# Recognizing the tail of a ubiquitin-like domain

A protein tail ending in proline, phenylalanine and two glycines poses a mixed chemical problem: its few side chains are nonpolar, yet covering them also takes water away from polar backbone groups. Here an antibody Fv faces such a tail, and the adjoining surface, on a ubiquitin Mut7-C domain-containing protein from Thermosediminibacteraceae. All structures and binding effects described here are predicted rather than measured.

Target sequence: MTKFIGHGMLEIYSKELHIAGEEKLSNVVRFLNIPENLQEHIVFIKGGKTLNDDDLIKDEDEVHFYIVPFGG

Starting antibody: VH: DVQLVESGGGLVQPGGSRKLSCAASGFTFSSYTMHWVRQAPEMGLEWVAYILKAESYQYYGDTVKGRFTISRDNPKNTLFLQMTSLRSEDTAMYYCARVENTKDRPIYSLLYWGQGTSVTVSS VL: NIMLTQSPSSLAVSAGERVTMSCKSTQSVFLAKKNKDLLAWYQQKPGQSPKLLIYWASDRDSGVPDRFTGSGSGTDFTLTINSVQPEDLAVYYCHQNLLTSTFGGGTKLEIK

Co-folded model of the target and the binder:
């Protein structure tokens, strides 16, 4: 299972997903049920590094996400 | 001219409460993320809290979480910091600061700072 | 959370000398969507509010003299003052604004 861990006000969107092979972050984020207008204010982090929409997520990854301190 | 003017500081007893204000002028206040940053006497800068342009999104430093509330009144161009359960370690100069994050200037850092307001927590 | 460690904590130099100070983060401050490190440097002169000098690790803010140079990437960053002037007496702070918001402990620069 891939862990998506929301922080602060995003904790309610935390979820575990099964990912077969590899998927783009943008495809996987849809399953987190985050309001679309909030998504522009979120940064996703894996292995201590921020991610782009095209970065690949695989099963057993741990991805953290935060509301950015610099706004949209 | 962009200006940020903090007020509401002063002497307060431990366990007390204080509400700081930051009056903003010279820009469209509602379009900017705002921060509070504090500095204890002869110490470094400590981030306290930020609030996004949407009033419902705010974050706090671990040392103030649960005791301080950041808020904003966009029609009145005013940022607030409500402080409760004050401790001696909360004694500091409190600054408000503006993140510069526009399409033309994506700096993402604290470009404009106020002059600060002093809070002293002492028995 | 991302912690920033600055070194040295203080130094004293003569006017005209070159100064280098370090900021190290416990994890990357790189913002992939902008392809840049979200690391800033602030100058705080005695009795004054902090002033932004450098943003995106190496970009000088408007009006900042070109003797101030930010460099580095990933987790290791450097502020260099090529020829220190008497008015550069200040404490210098690094700052990350990627995950929450964190300042380094500061480097105090004194002019002999």
């Amino acid at each position: 299972m891939t862990k998506f861990i929301g922080h602060g006000m995003l904790e309610i969107y935390s979820k575990e997903l099964h990912i077969a092979g590899e998927e783009k972050l943008s495809n996987v984020v849809r399953f987190l049920n985050i309001p679309e207008n909030l998504q522009e204010h979120i940064v996703f982090i894996k292995g201590g590094k921020t991610l782009n929409d095209d970065d690949l997520i695989k099963d057993e990854d741990e991805v953290h996400f935060y509301i950015v301190p610099f706004g949209g | 001219d962009v200006q940020l003017v903090e007020s509401g500081g002063g002497l307060v007893q431990p366990g007390g409460s204080r509400k700081l204000s930051c009056a903003a002028s010279g820009f469209t206040f509602s379009s900017y993320t705002m921060h509070w940053v504090r500095q204890a006497p002869e110490m470094g800068l400590e981030w306290v809290a930020y609030i996004l342009k949407a009033e419902s999104y705010q974050y706090y430093g671990d040392t103030v979480k649960g005791r301080f509330t950041i808020s904003r009144d966009n029609p009145k161009n005013t940022l607030f910091l409500q402080m409760t359960s004050l401790r001696s370690e909360d004694t500091a100069m409190y600054y408000c600061a503006r993140v510069e994050n526009t399409k033309d200037r994506p700096i993402y850092s604290l470009l404009y700072w106020g002059q600060g307001t002093s809070v002293t927590v002492s028995s | 959370n991302i912690m920033l460690t600055q070194s040295p904590s203080s130094l004293a130099v003569s006017a005209g000398e070159r100064v280098t100070m370090s900021c190290k983060s416990t994890q990357s401050v790189f913002l992939a969507k902008k392809n840049k490190d979200l690391l800033a440097w602030y100058q705080q002169k005695p009795g004054q509010s902090p002033k932004l000098l450098i943003y995106w690790a190496s970009d000088r803010d408007s009006g900042v003299p070109d003797r101030f140079t930010g460099s580095g990437s990933g987790t290791d960053f450097t502020l260099t003052i090529n020829s220190v002037q008497p008015e550069d007496l200040a404490v210098y702070y690094c700052h990350q604004n990627l995950l929450t918001s964190t300042f380094g402990g500061g480097t105090k620069l004194e002019i002999k």

HC and LC mark the antibody's heavy and light chains, each numbered sequentially; residues without a chain label belong to the target. At the start, both chains surround Pro69 and Phe70 of the tail. The second HC loop covers Met9, Leu38, His41 and Ile67, while the first LC loop lies along Thr50 to Asn52.

## The Ile67 patch and the Phe70 ring

The first design combines HC Leu52→Ile with HC Tyr108→Leu and is expected to be a stronger binder than the starting antibody. Both positions keep their partners, HC 52 against His41 and Ile67 and HC 108 against Phe70, while HC Gln58 gains contact with Met9. A better nonpolar fit is plausible, though neither mutation is tested alone. Both are carried forward.

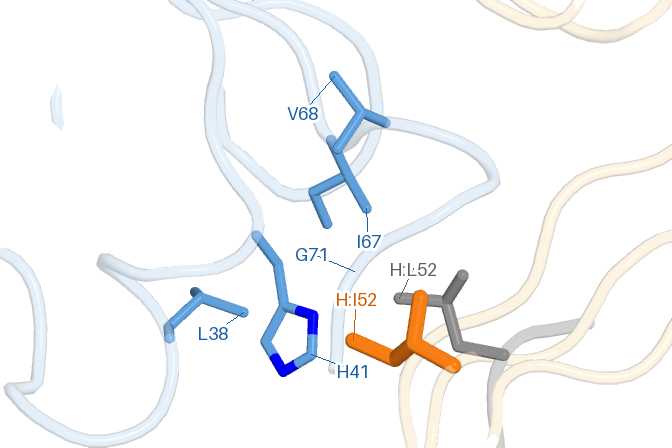
HC Leu52→Ile near Leu38, His41 and Ile67, with the old side chain gray, the new one orange and target residues blue. In every panel, a dashed line is a polar contact in that particular model; the description keeps to bonds found in a majority of the models.

With HC Ile52→Glu and HC Val99→Pro, a much weaker binder is expected than the best design so far. Proline still meets Phe70, but glutamate loses His41 and Ile67, and HC Tyr50 slips off Val68. A carboxylate probably suits this largely nonpolar patch poorly, and proline may also distort its loop. Neither is kept.

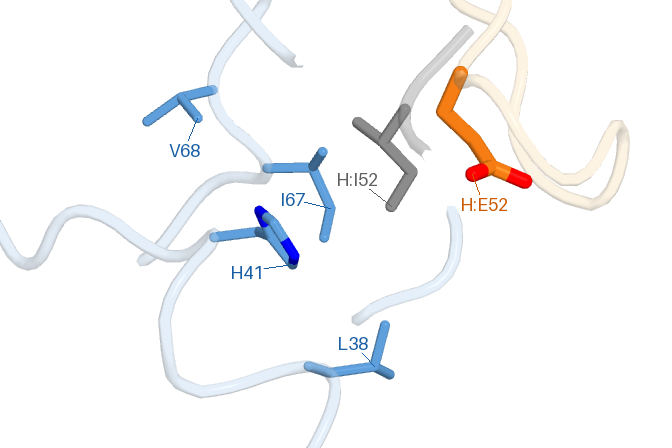
HC Ile52→Glu with Leu38, His41, Ile67 and Val68.

Pairing HC Leu108→Met with LC Asn97→Gly leaves expected binding about the same. Methionine takes over the contact with Phe70, whereas glycine gives up most of the packing against Pro69. HC His35 and HC Leu110 make new contacts with the tail, perhaps offsetting the lost hydrogen bonds from HC Thr33 to Gly71 and HC Tyr50 to Ile67. The pair is not adopted.

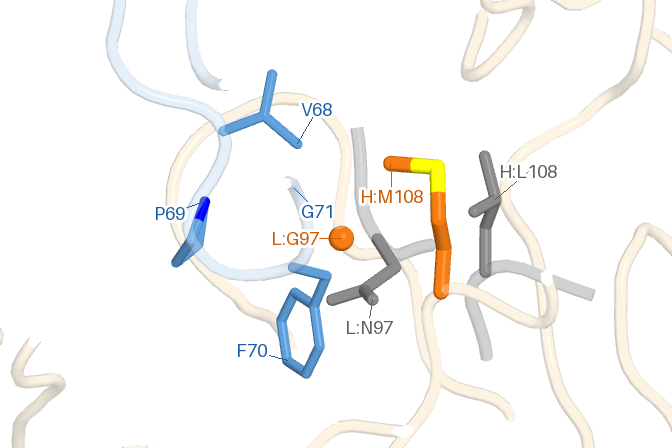
HC Leu108→Met and LC Asn97→Gly around Val68, Pro69, Phe70 and Gly71.

The reversal HC Leu108→Tyr, made with LC Thr100→Ser, is expected to bind about as well as the best design so far. Tyrosine rests against Phe70 as leucine does, and either residue at LC 100 only grazes Pro69. HC 108 thus seems tolerant, which suggests, without isolating it, that HC Ile52 supplied the earlier gain. Neither mutation is retained.

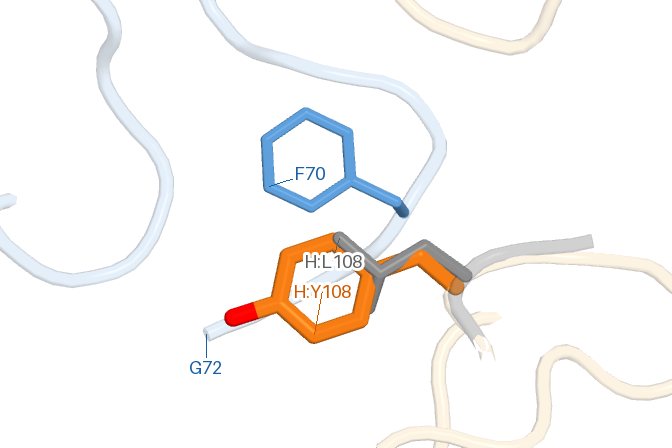
HC Leu108→Tyr beside Phe70 and Gly72.

## The strands and helix beside the tail

A design carrying HC Ser56→Asn and LC Leu99→Pro is expected to be a far weaker binder and is set aside. The contacts offer little explanation: HC 56 remains at the fringe of Met9, and proline still lies against Ile45 and Tyr66, although HC Gln58 loses Met9. Proline's constrained backbone may be a poor match for the third LC loop.

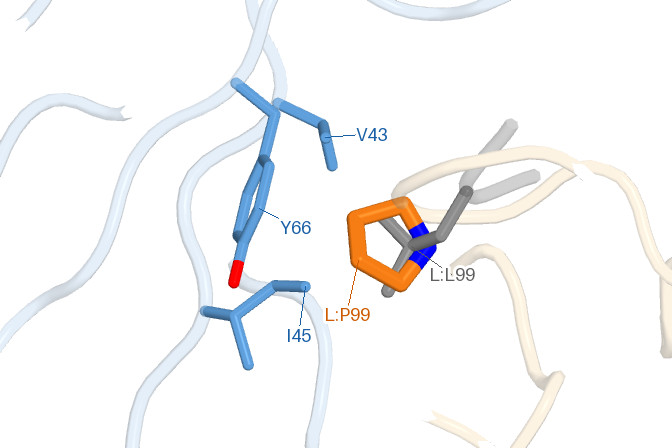
LC Leu99→Pro with Val43, Ile45 and Tyr66.

HC Tyr57→Asn together with HC Leu108→Val gives what is expected to be a weaker binder. The tyrosine spans Met9, Leu38 and Ile67, while asparagine reaches only Met9. Since valine preserves contact with Phe70, reduced coverage of that hydrophobic patch is the likelier cause. Both mutations are dropped.

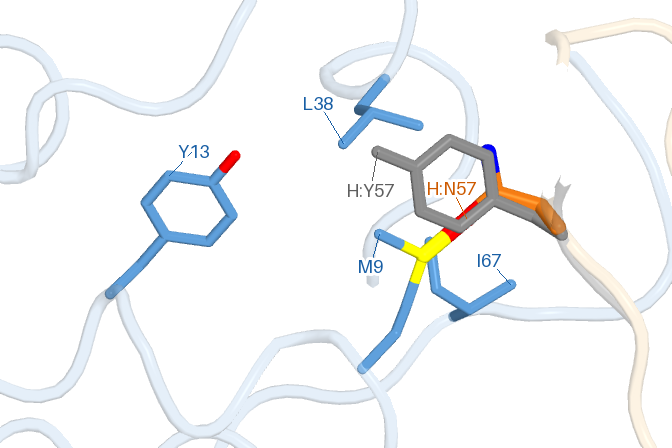
HC Tyr57→Asn among Met9, Tyr13, Leu38 and Ile67.

Combining HC Ala54→Val with LC Leu38→Ile is expected to make a stronger binder. Alanine has no lasting target contact, and valine just reaches Asn37 and His41; meanwhile, LC 38 loses its contact with Phe70. These changes do not clearly account for the gain, but both mutations enter the best design so far.

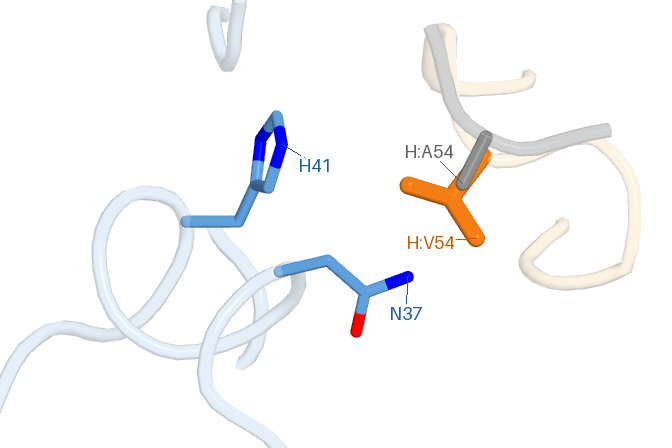
HC Ala54→Val near Asn37 and His41.

## Around Pro69

The next design introduces HC Ser56→Arg and LC Asn97→Ser, and a weaker binder is expected. Arginine, like serine, only brushes Met9. The shorter side chain at LC 97 loosens contact with Pro69, and Phe70 gains LC Ile38 as a neighbor but loses HC Thr33. Either mutation could be responsible, and neither stays.

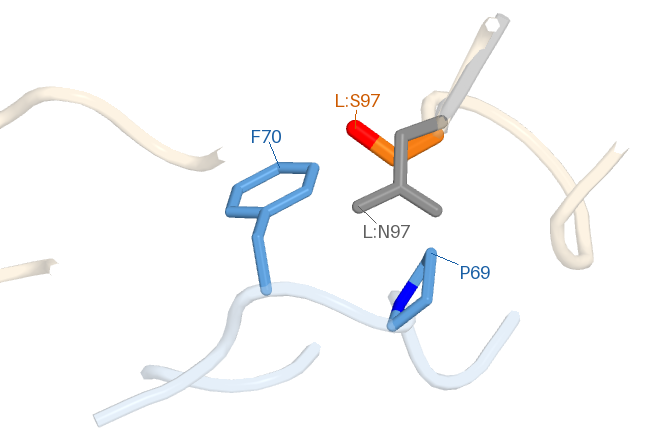
LC Asn97→Ser beside Pro69 and Phe70.

HC His35→Asn with HC Leu108→Trp is also expected to yield a weaker binder and is not kept. Tryptophan maintains contact with Phe70, but asparagine does not reproduce histidine's hydrogen bond to the Pro69 backbone, perhaps for lack of reach. HC Thr33 shifts its own hydrogen bond from Gly71 to Pro69 and leaves Phe70.

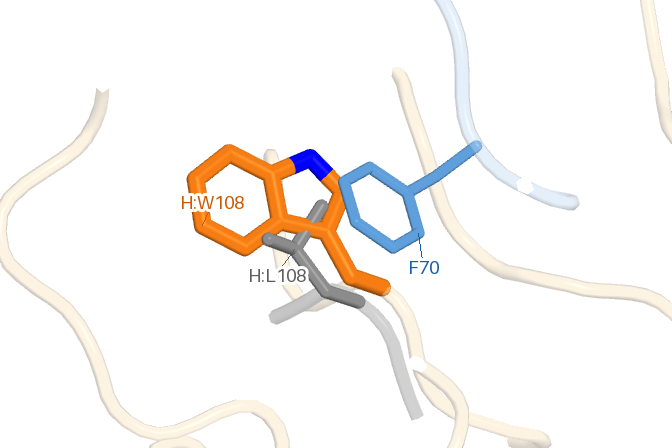
HC Leu108→Trp next to Phe70.

Made alone, HC His35→Gly is expected to produce a much weaker binder. The bond to Pro69 again disappears, HC Thr33 shifts as before, and HC Tyr50 loses its bond to the Ile67 backbone. Histidine appears both to hold the tail and to position it for neighboring hydrogen bonds, and it remains in place.

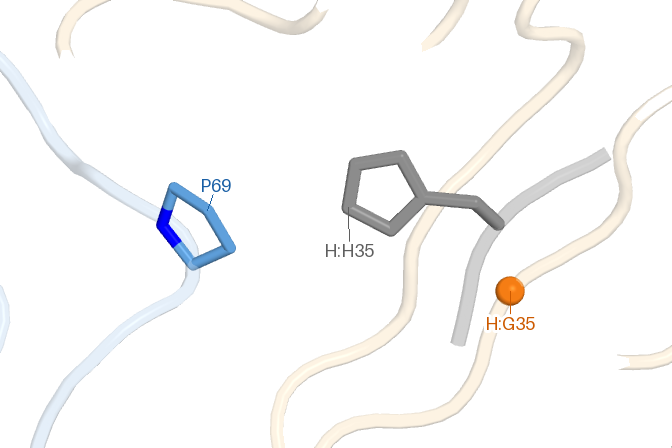
HC His35→Gly next to Pro69.

When HC Tyr59→Arg accompanies HC Val99→Lys, the expectation is a far weaker binder. Arginine scarcely reaches Ile67, which tyrosine covers, and lysine contacts Pro69 in place of Phe70. The backbone hydrogen bonds from HC His35 and HC Tyr50 both vanish. Placing charges against these nonpolar residues is probably costly, and the pair is discarded.

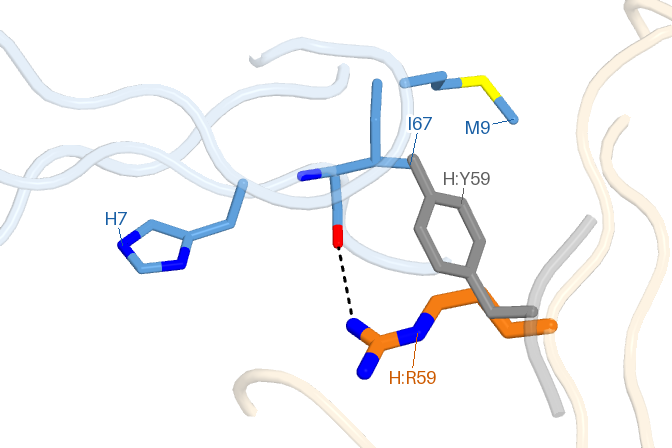
HC Tyr59→Arg with His7, Met9 and Ile67.

## The rim and the target's backbone

The single mutation HC Ser56→Gly is expected to give a stronger binder and is carried forward. Neither residue makes more than glancing contact with Met9, but nearby HC Val54 now settles against Leu38, while HC Thr33 loses its packing with Phe70. Glycine may permit a loop conformation less accessible to serine, asparagine or arginine.

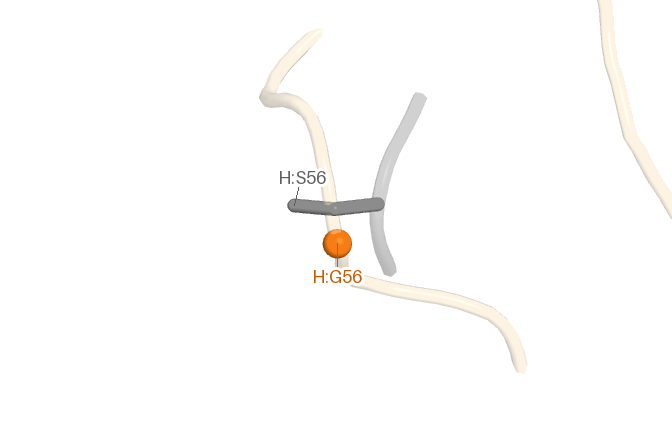
HC Ser56→Gly, with no target residue close enough to be drawn.

Adding HC Asn101→Ile and LC Ala32→Ile to this design is expected to make it a weaker binder. LC Ile32 keeps the main-chain bond to Thr50 and extends its packing from Thr50 and Leu51 to Asn52. HC Ile101 lies against Phe70 but cannot replace asparagine's hydrogen bond to that residue's backbone. The added packing may not repay the lost bond, and both mutations are left out.

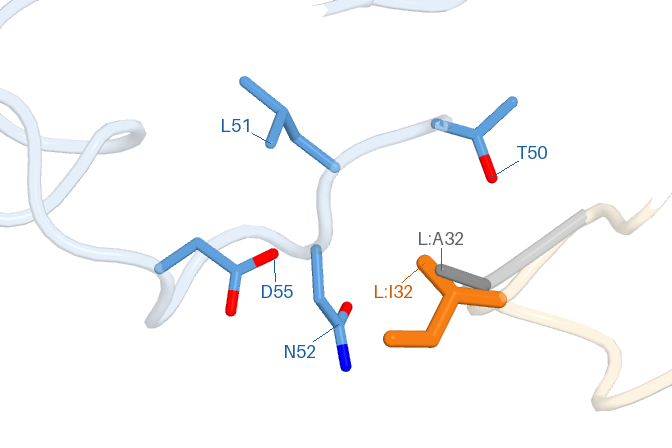
LC Ala32→Ile along Thr50, Leu51 and Asn52.

For HC Thr33→Ser with HC Tyr50→Leu, a much weaker binder is expected. Serine touches Phe70 but lacks threonine's bond to the Gly71 backbone. Leucine retains Pro69 while losing tyrosine's contact with Val68 and its bond to Ile67. Weakened recognition of the backbone is a likely explanation, and the best design so far stands.

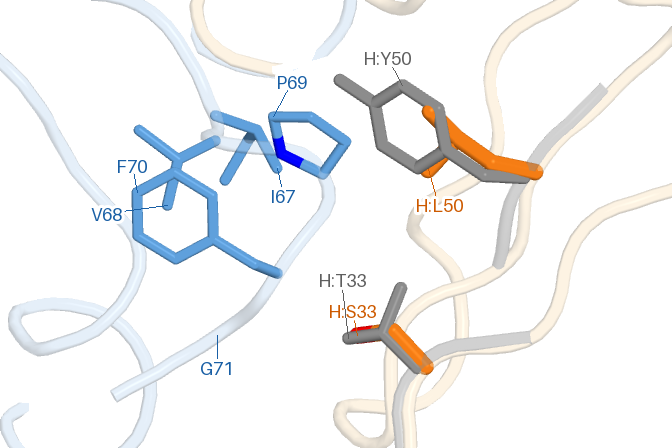
HC Thr33→Ser and HC Tyr50→Leu along the stretch from Ile67 to Gly71.

A design with HC Val54→Ser and LC Phe30→Asn is expected to be a far weaker binder and is not adopted. Serine gives up valine's packing against Asn37 and Leu38, whereas LC 30 keeps its main-chain bond to Thr50. This fits a preference for nonpolar bulk at HC 54, although LC Phe30 could also help shape its own loop.

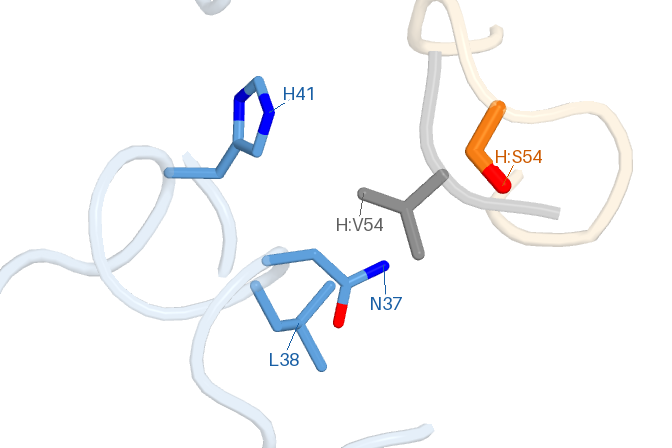
HC Val54→Ser near Asn37, Leu38 and His41.

## The interface as a whole

The best design overall carries HC Leu52→Ile, HC Ala54→Val, HC Ser56→Gly, HC Tyr108→Leu and LC Leu38→Ile. It is expected to be a much stronger binder than the starting antibody, and its interface is modelled with confidence.

Final antibody: VH: DVQLVESGGGLVQPGGSRKLSCAASGFTFSSYTMHWVRQAPEMGLEWVAYIIKVEGYQYYGDTVKGRFTISRDNPKNTLFLQMTSLRSEDTAMYYCARVENTKDRPILSLLYWGQGTSVTVSS VL: NIMLTQSPSSLAVSAGERVTMSCKSTQSVFLAKKNKDILAWYQQKPGQSPKLLIYWASDRDSGVPDRFTGSGSGTDFTLTINSVQPEDLAVYYCHQNLLTSTFGGGTKLEIK

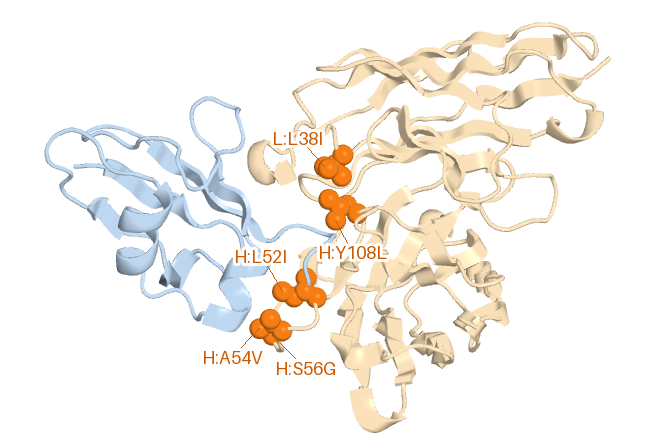
The final complex, with the target pale blue, the antibody pale orange and the mutated side chains as orange spheres.

The predictions favor a binder that hydrogen-bonds to the tail's backbone while covering its nonpolar side chains. HC Tyr50, HC His35, HC Asn101 and HC Thr33 supply polar groups to Ile67, Pro69, Phe70 and Gly71, respectively, with the most direct evidence for the histidine. Hydrophobic HC Val99, HC Leu108 and LC Leu31 surround Phe70, and HC 108 appears to accept methionine or tyrosine too.

Beside the tail, the favored pattern is branched nonpolar residues at HC 52 and HC 54, aromatic rings at HC 57 and HC 59, and glycine at HC 56. HC Lys53 adds a salt bridge to Glu40, LC Leu99 covers Ile45 and Tyr66, and the first LC loop bonds to Thr50 and Asn52 through its main chain.

Although most of the evidence comes from paired mutations, the predictions argue against charges facing the nonpolar patches, proline at position 99 of either chain, smaller polar residues at HC 54 or HC 57, and trading a hydrogen bond to the tail's backbone for extra packing.